Antibody Fv design against a Brevundimonas BLUF domain-containing protein

Target sequence: MSGELERLIYASQATRDYPSLEAIAGIVEVSDRNNRQNGVTGALVLADGVFLQVLEGAAPDIELTLSRLLRDPRHTDLQVLQRHPVGFRQFEGWGLVGAALEPTRQSVMDELIGFAQADPDYVVDRVRTLVADQASREAGGRSNDSI

Starting Fv: VH: EVQLVQSGAEVKKPGASVKVSCKASGYTLKDYNIYWVRQAPGQGLEWIGEIQPYDGYTNFNEKFKSRATLTVDTSTSTAYLELSSLRSEDTAVYYCARAIFYYYWGQGTLVTVSS VL: DIQMTQSPSSLSASVGDRVTITCKASQNISRRLAWFQQKPGKAPKGLIRSASTLLSGVPSRFSGSGSGTDFTLTISSLQPEDFATYYCQQYYERPLTFGQGTKVEIK

A model of the two together, with the target as the first chain:
Amino acid sequence: MSGELERLIYASQATRDYPSLEAIAGIVEVSDRNNRQNGVTGALVLADGVFLQVLEGAAPDIELTLSRLLRDPRHTDLQVLQRHPVGFRQFEGWGLVGAALEPTRQSVMDELIGFAQADPDYVVDRVRTLVADQASREAGGRSNDSI
Amino acid sequence: EVQLVQSGAEVKKPGASVKVSCKASGYTLKDYNIYWVRQAPGQGLEWIGEIQPYDGYTNFNEKFKSRATLTVDTSTSTAYLELSSLRSEDTAVYYCARAIFYYYWGQGTLVTVSS
Amino acid sequence: DIQMTQSPSSLSASVGDRVTITCKASQNISRRLAWFQQKPGKAPKGLIRSASTLLSGVPSRFSGSGSGTDFTLTISSLQPEDFATYYCQQYYERPLTFGQGTKVEIK
């Protein structure tokens, strides 16, 4: 019947080096399209060989998406950090939007992983800021400004 | 609290098989990959392989691929290692562990292979 | 397979000493290296991931560094509970492989 809206936060280890957002652009583009077709929205953060994703959708759609992610050879050791009901989407408009952290900001990824269970709303707000900053840099045709 | 509790010590004859269990509690088994590692007496650690419990995908160190089987039973939250055609050099402590983000190992299972 | 070589194979030290253990990979593994501690009769315990990221609950006297092929684990002020064998492990590619271990003994 109606599916309760659910948020999934997971982390995984990349199987290859991805030094920048451009290096994963194909992954993001395909995932954005597939997620839109399946009623899923979300964001991806990449740092220090670790992916962290926030995904939103009806529970069956999240489950299907997760089963596909588990078979994706571009990462291993997938860890579900949180999964629970939410009242609204925070990445509406994006099947997947991405950010890649500069090497000097690797500790941000550890922070996100560390708070995912204790304060998931903080993690989501942090991720929204990271992807917004990434989008602003790309719209301006530049740059490597961090923080 | 997360725990991985393994089955007890086993004594086997050459040519037999052994099945070691690893019962997970305090988390959802299918959400995390499980590694299997062994340590022969007085020796270092050797990775046997891994299983992704969500869909049963496995990957093995080539050394063990023909003799090792990794399975999970999500209804009992238990992972299994089965090693067949045992030899004396398979005498070791066998460990299960949650994957690389992870702080959790089983207590180990001594398997002794002797005639 | 990626070979991991630790140095030294053993060392003797006193409480309060600074201890450094090295680990060398046979090829570039980026920062995909973990360190483990093992006491006799016990399972290994994770200390560090990603070469330098301290796992939760691990005392701050432990630190790790390195990238590429050369890595170090440092214990800034050795405590009685730190006498153990230490292993590095690469997780850059399968099969996962460990160093042969470094035994830290009381002097």

The site spans a helix bearing Glu63, Leu66 and Leu70, strands bearing Ala11, Gln13, Gln79 and Val80, and an acidic border that includes Asp48, Asp77 and Asp110. In the starting design, the heavy chain covers the helix and strands, while light-chain arginines pair with the aspartates. Antibody residues carry the prefix H: for heavy or L: for light, and target residues have none. Numbering runs sequentially along each chain rather than by an antibody scheme. All structures and binding effects here are predicted by computation, not measured at the bench.

1. Tryptophan in place of H:Asp31 is predicted to be deleterious relative to the starting design. The aspartate, in CDR-H1, rests against Val80. A large aromatic ring might suit that nonpolar neighbor, but the mutant has no reliable placement on the target, which suggests that the loop as it stands does not accommodate the bulk.

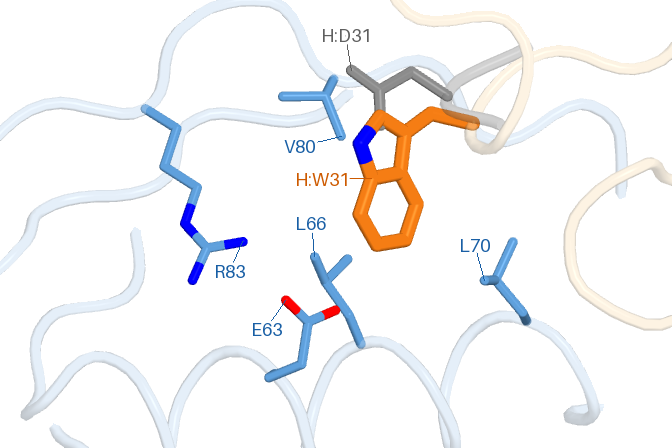
Tryptophan in place of H:Asp31 near Glu63, Leu66, Leu70 and Val80, with the old side chain gray, the new one orange and target residues blue. Here and below, any dashes link polar atoms that lie close in one sampled model; only those that persist from model to model count as bonds in the text.

2. Tyrosine in place of H:Asn33, together with tryptophan in place of L:Arg32, is computed to be unfavorable. The asparagine only grazes Asp77, whereas the CDR-L1 arginine forms a salt bridge with Asp17 and hydrogen bonds to the backbone of Ala14 and Arg16. The mutant's binding mode is uncertain. Losing the arginine's polar contacts is a plausible cause, but the two replacements cannot be judged separately.

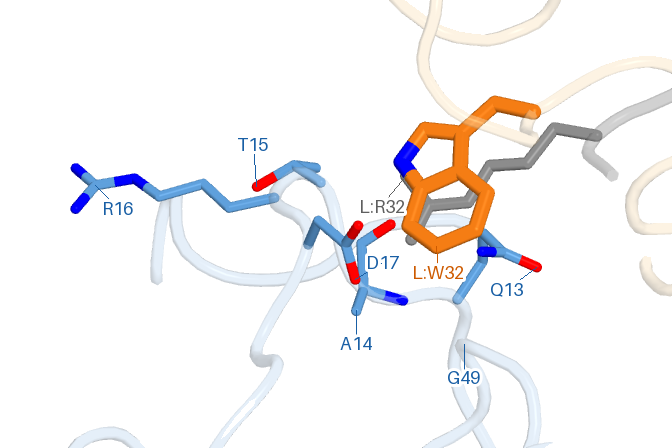
Tryptophan in place of L:Arg32, with Ala14, Arg16 and Asp17.

3. With histidine in place of H:Tyr54, the Fv is expected to be a weaker binder. This CDR-H2 tyrosine lies on Leu66 and Leu70 and hydrogen bonds to Glu63. No dependable pose emerges for the mutant. Histidine is shorter and more polar, so it probably covers the leucines less well.

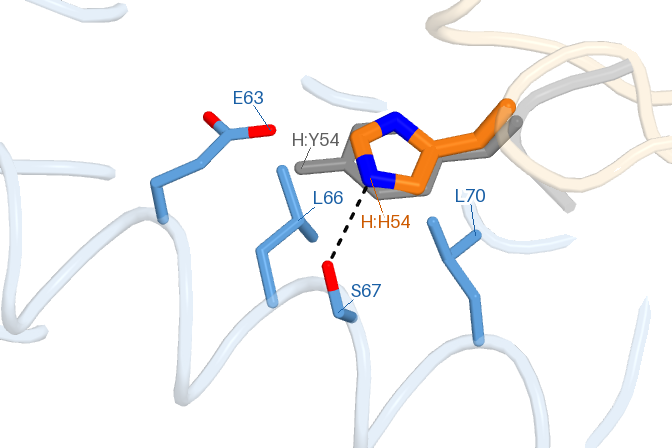
Histidine in place of H:Tyr54, with Glu63, Leu66, Ser67 and Leu70.

4. Tyrosine in place of H:Ala99 is predicted to be deleterious. The alanine, in CDR-H3, makes only glancing contact with Asp77, and the mutant cannot be positioned with confidence. So little contact is at stake that crowding or a change in loop shape seems the likelier explanation.

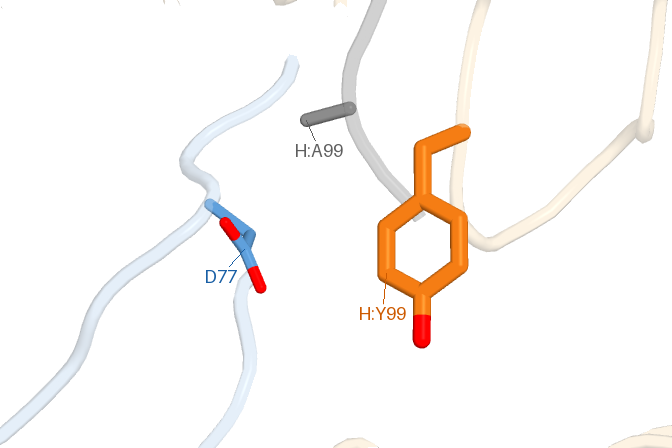
Tyrosine in place of H:Ala99, beside Asp77.

5. The mutant with histidine in place of H:Asn33 is computed to be unfavorable. Asparagine's marginal contact with Asp77 gives way to an unresolved binding mode. The contacts do not explain the loss, though a rigid, mostly uncharged ring may be a poor partner for this acidic loop.

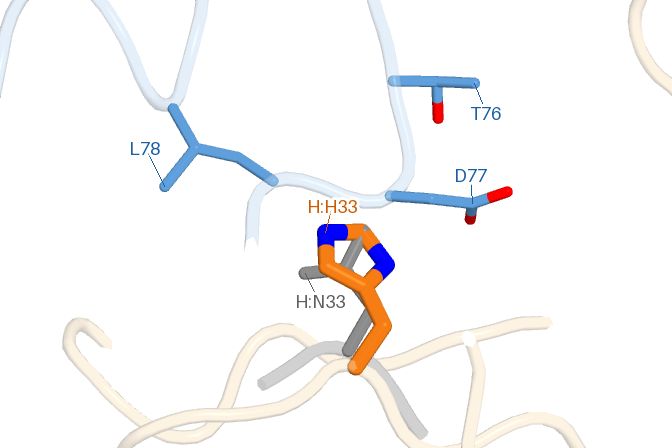
Histidine in place of H:Asn33, with Thr76, Asp77 and Leu78.

6. Serine in place of H:Phe101 is expected to give a weaker binder. The CDR-H3 phenylalanine sits against Ala11 and Gln79 on the target's strands, and the mutant finds no convincing pose. A small polar side chain presumably leaves bare the surface that the ring covers.

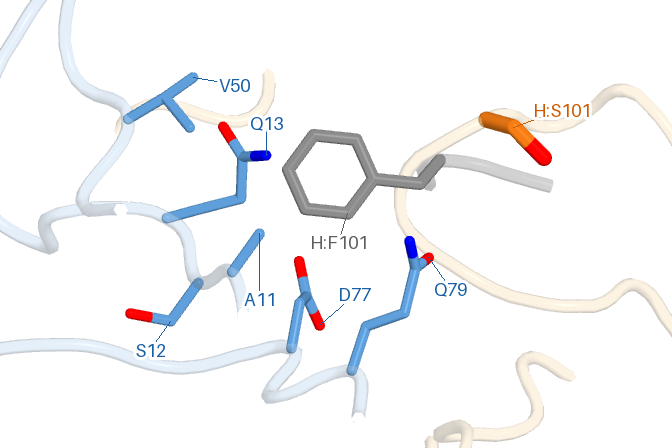
Serine in place of H:Phe101, with Ala11, Gln13, Val50 and Gln79.

7. Phenylalanine in place of H:Tyr102 is predicted to be beneficial. The tyrosine, also in CDR-H3, has no consistent contact with the target, whereas phenylalanine packs against Ile113 in a helix. Removing the hydroxyl likely lets the ring settle on this nonpolar surface without burying a polar group. This mutant succeeds the starting design as the running best.

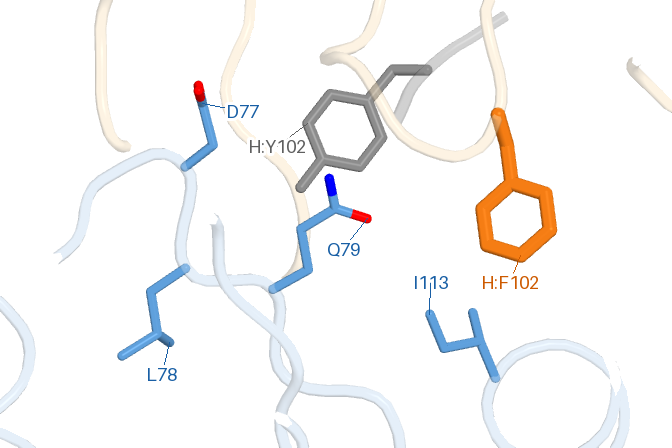
Phenylalanine in place of H:Tyr102, with Gln79 and Ile113.

8. Lysine in place of H:Asn33, combined with tyrosine in place of H:Phe102, is computed to be strongly unfavorable. In the running best, the asparagine brushes Asp77 and Leu78 and the phenylalanine meets Ile113, but the mutant has no trustworthy pose. Restoring the tyrosine undoes the preceding gain and may account for the loss, so lysine's own effect is unknown here.

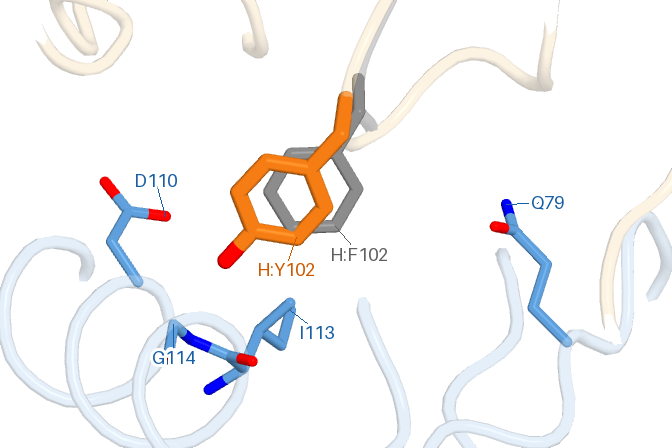
Tyrosine in place of H:Phe102, with Gln79, Asp110, Ile113 and Gly114.

9. Tryptophan in place of H:Asp31, now alongside H:Phe102, is predicted to be strongly deleterious. Here the aspartate both touches Val80 and shares a backbone-to-backbone hydrogen bond with it. The mutant again lacks a settled position, so the change in CDR-H3 is evidently not enough to accommodate the larger residue.

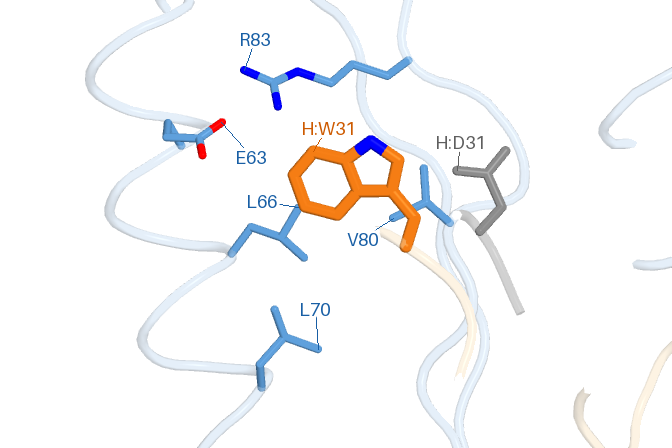
Tryptophan in place of H:Asp31, with Leu66, Leu70, Val80 and Arg83.

10. With aspartate in place of H:Tyr32, the design is expected to be a much weaker binder. The CDR-H1 tyrosine lies against Gln79, and the mutant's placement is uncertain. The replacement removes an aromatic surface and puts a second negative charge next to H:Asp31, either of which could be costly in this loop.

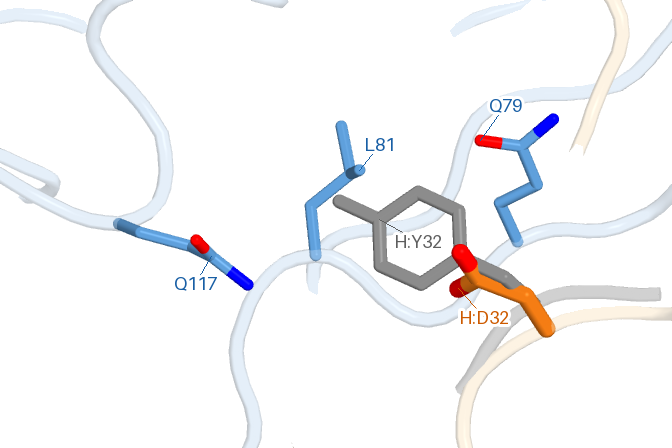
Aspartate in place of H:Tyr32, laid onto the earlier design's pose, with Gln79, Leu81 and Gln117.

11. Isoleucine in place of H:Tyr54 is computed to be highly unfavorable. In the running best, the tyrosine hydrogen bonds to Glu63 and Arg83 while covering Leu66 and Leu70. No reliable complex is obtained with isoleucine. Taken with the histidine result, this suggests that neither a small polar ring nor a branched hydrocarbon matches tyrosine's reach across the helix.

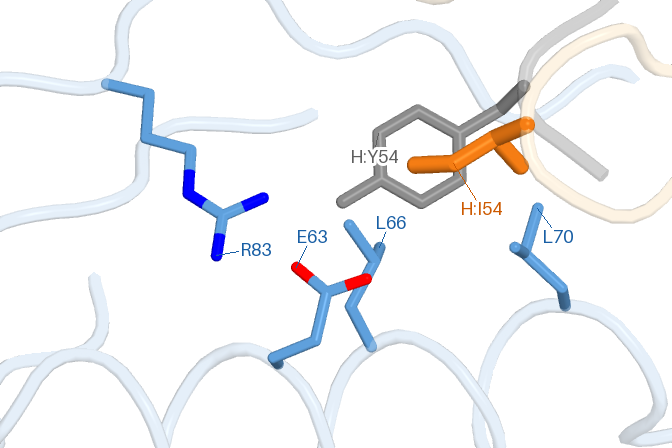
Isoleucine in place of H:Tyr54, with Glu63, Leu66, Leu70 and Arg83.

12. Isoleucine in place of L:Arg49 is predicted to be strongly deleterious. Although it belongs to the framework, the arginine forms a salt bridge with Asp110. The mutant's orientation on the target is left in doubt, probably because a short, uncharged side chain cannot replace that pairing.

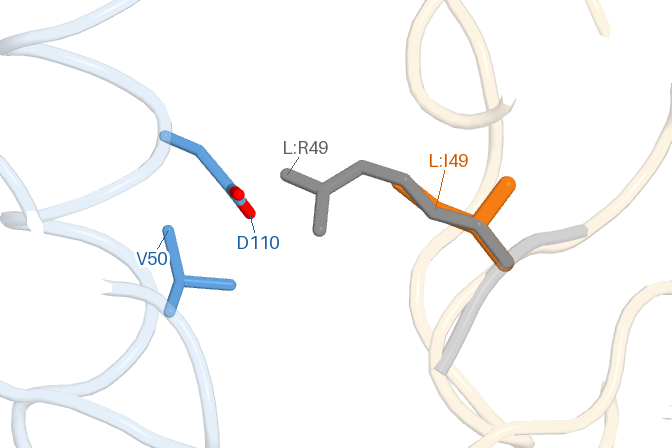
Isoleucine in place of L:Arg49, laid onto the earlier design's pose, with Val50 and Asp110.

13. Tryptophan in place of H:Asp31, together with aspartate in place of H:Tyr32, is computed to be favorable. Where H:Asp31 meets only Val80, tryptophan extends over Glu63, Leu66, Ser67 and Leu70 as well. The new aspartate keeps the contact with Gln79 and hydrogen bonds to the Val80 backbone. Elsewhere, H:Lys30 gains a salt bridge with Glu63, H:Arg98 bonds to the Val80 backbone, and L:Arg32 gains a bond to the Gly49 backbone while losing one to Arg16. H:Tyr54 gives up its hydrogen bond to Glu63, and H:Phe102 its packing on Ile113. Each replacement alone is predicted to be strongly deleterious on this same background, so the gain belongs to the pair. Shrinking H:32 may let the loop shift to seat the tryptophan, while removing H:Asp31 avoids adjacent negative charges. The double mutant becomes the running best.

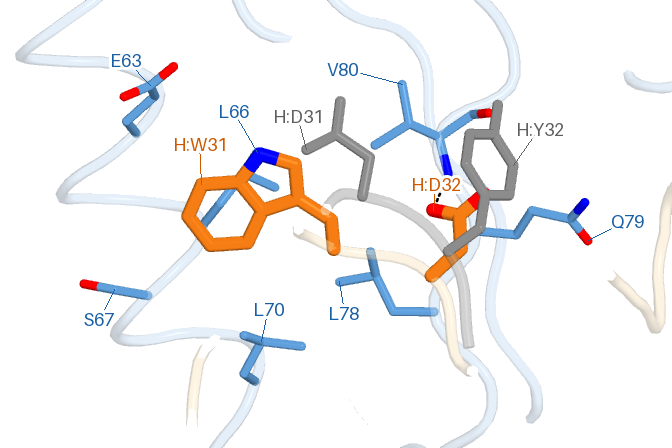
Tryptophan in place of H:Asp31 and aspartate in place of H:Tyr32, with the old binder laid onto the new pose near Glu63, Leu66, Leu70, Gln79 and Val80.

14. Lysine in place of H:Asn33 is predicted to be beneficial. The asparagine has no persistent target contact in the running best, whereas lysine forms a salt bridge with Asp77 and a hydrogen bond to Thr76. H:Phe102 also regains its packing on Ile113. A long, flexible, positive side chain appears well suited to this acidic loop. Mutant 8 also carries the lysine, but with H:Tyr102 and the original residues at H:31 and H:32, so the benefit may depend on context. The replacement is carried forward.

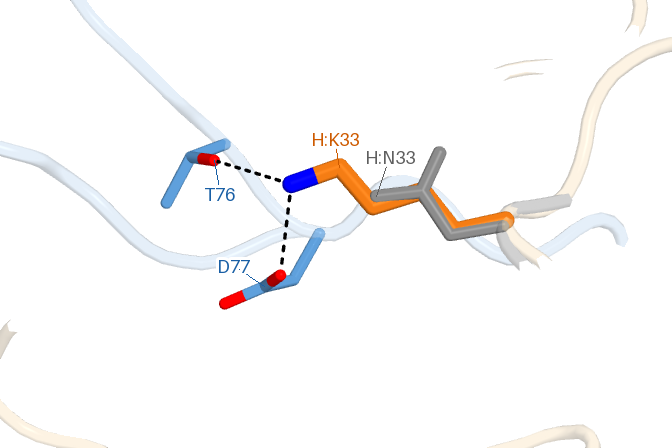
Lysine in place of H:Asn33, with Thr76 and Asp77.

Mutant 14 is the best design overall, carrying H:Trp31, H:Asp32, H:Lys33 and H:Phe102. Its interface is modelled with confidence, and it is expected to be a much stronger binder than the starting Fv.

Final Fv: VH: EVQLVQSGAEVKKPGASVKVSCKASGYTLKWDKIYWVRQAPGQGLEWIGEIQPYDGYTNFNEKFKSRATLTVDTSTSTAYLELSSLRSEDTAVYYCARAIFFYYWGQGTLVTVSS VL: DIQMTQSPSSLSASVGDRVTITCKASQNISRRLAWFQQKPGKAPKGLIRSASTLLSGVPSRFSGSGSGTDFTLTISSLQPEDFATYYCQQYYERPLTFGQGTKVEIK

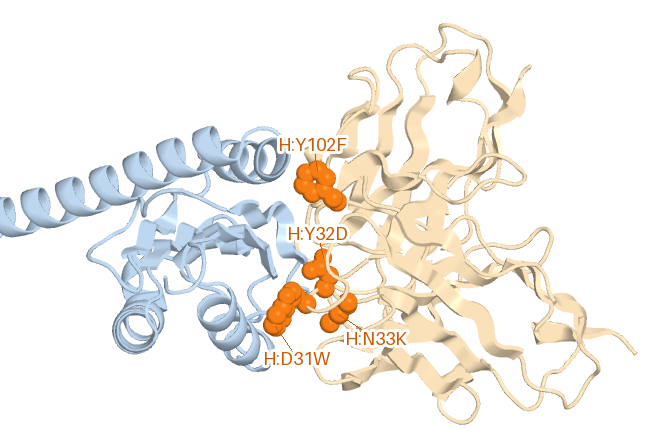
The whole final complex, with the target pale blue, the binder pale orange and side chains that differ from the start shown as orange spheres.

The predictions favor aromatic cover on two parts of this target. On the helix around Leu66 and Leu70, they favor tyrosine at H:54 and tryptophan at H:31, the latter only when paired with aspartate at H:32. Across the strands and Ile113, they favor phenylalanine at H:101 and H:102, both of which also hydrogen bond to Gln79 through their backbones in the final model.

Around the acidic border, the predictions favor long, positive side chains, with lysine at H:33 facing Asp77 and arginine at L:49 facing Asp110. H:Lys30, L:Arg31 and L:Arg94 also form salt bridges, with Glu63, Asp48 and Asp77 respectively, and L:Arg32 holds the backbone of Ala14 and Gly49, though none of these is tested alone. The changes to avoid are smaller side chains at H:54 or H:101, tyrosine at H:99 or H:102, histidine at H:33, loss of the arginine at L:49, and either half of the H:31 and H:32 pair without the other.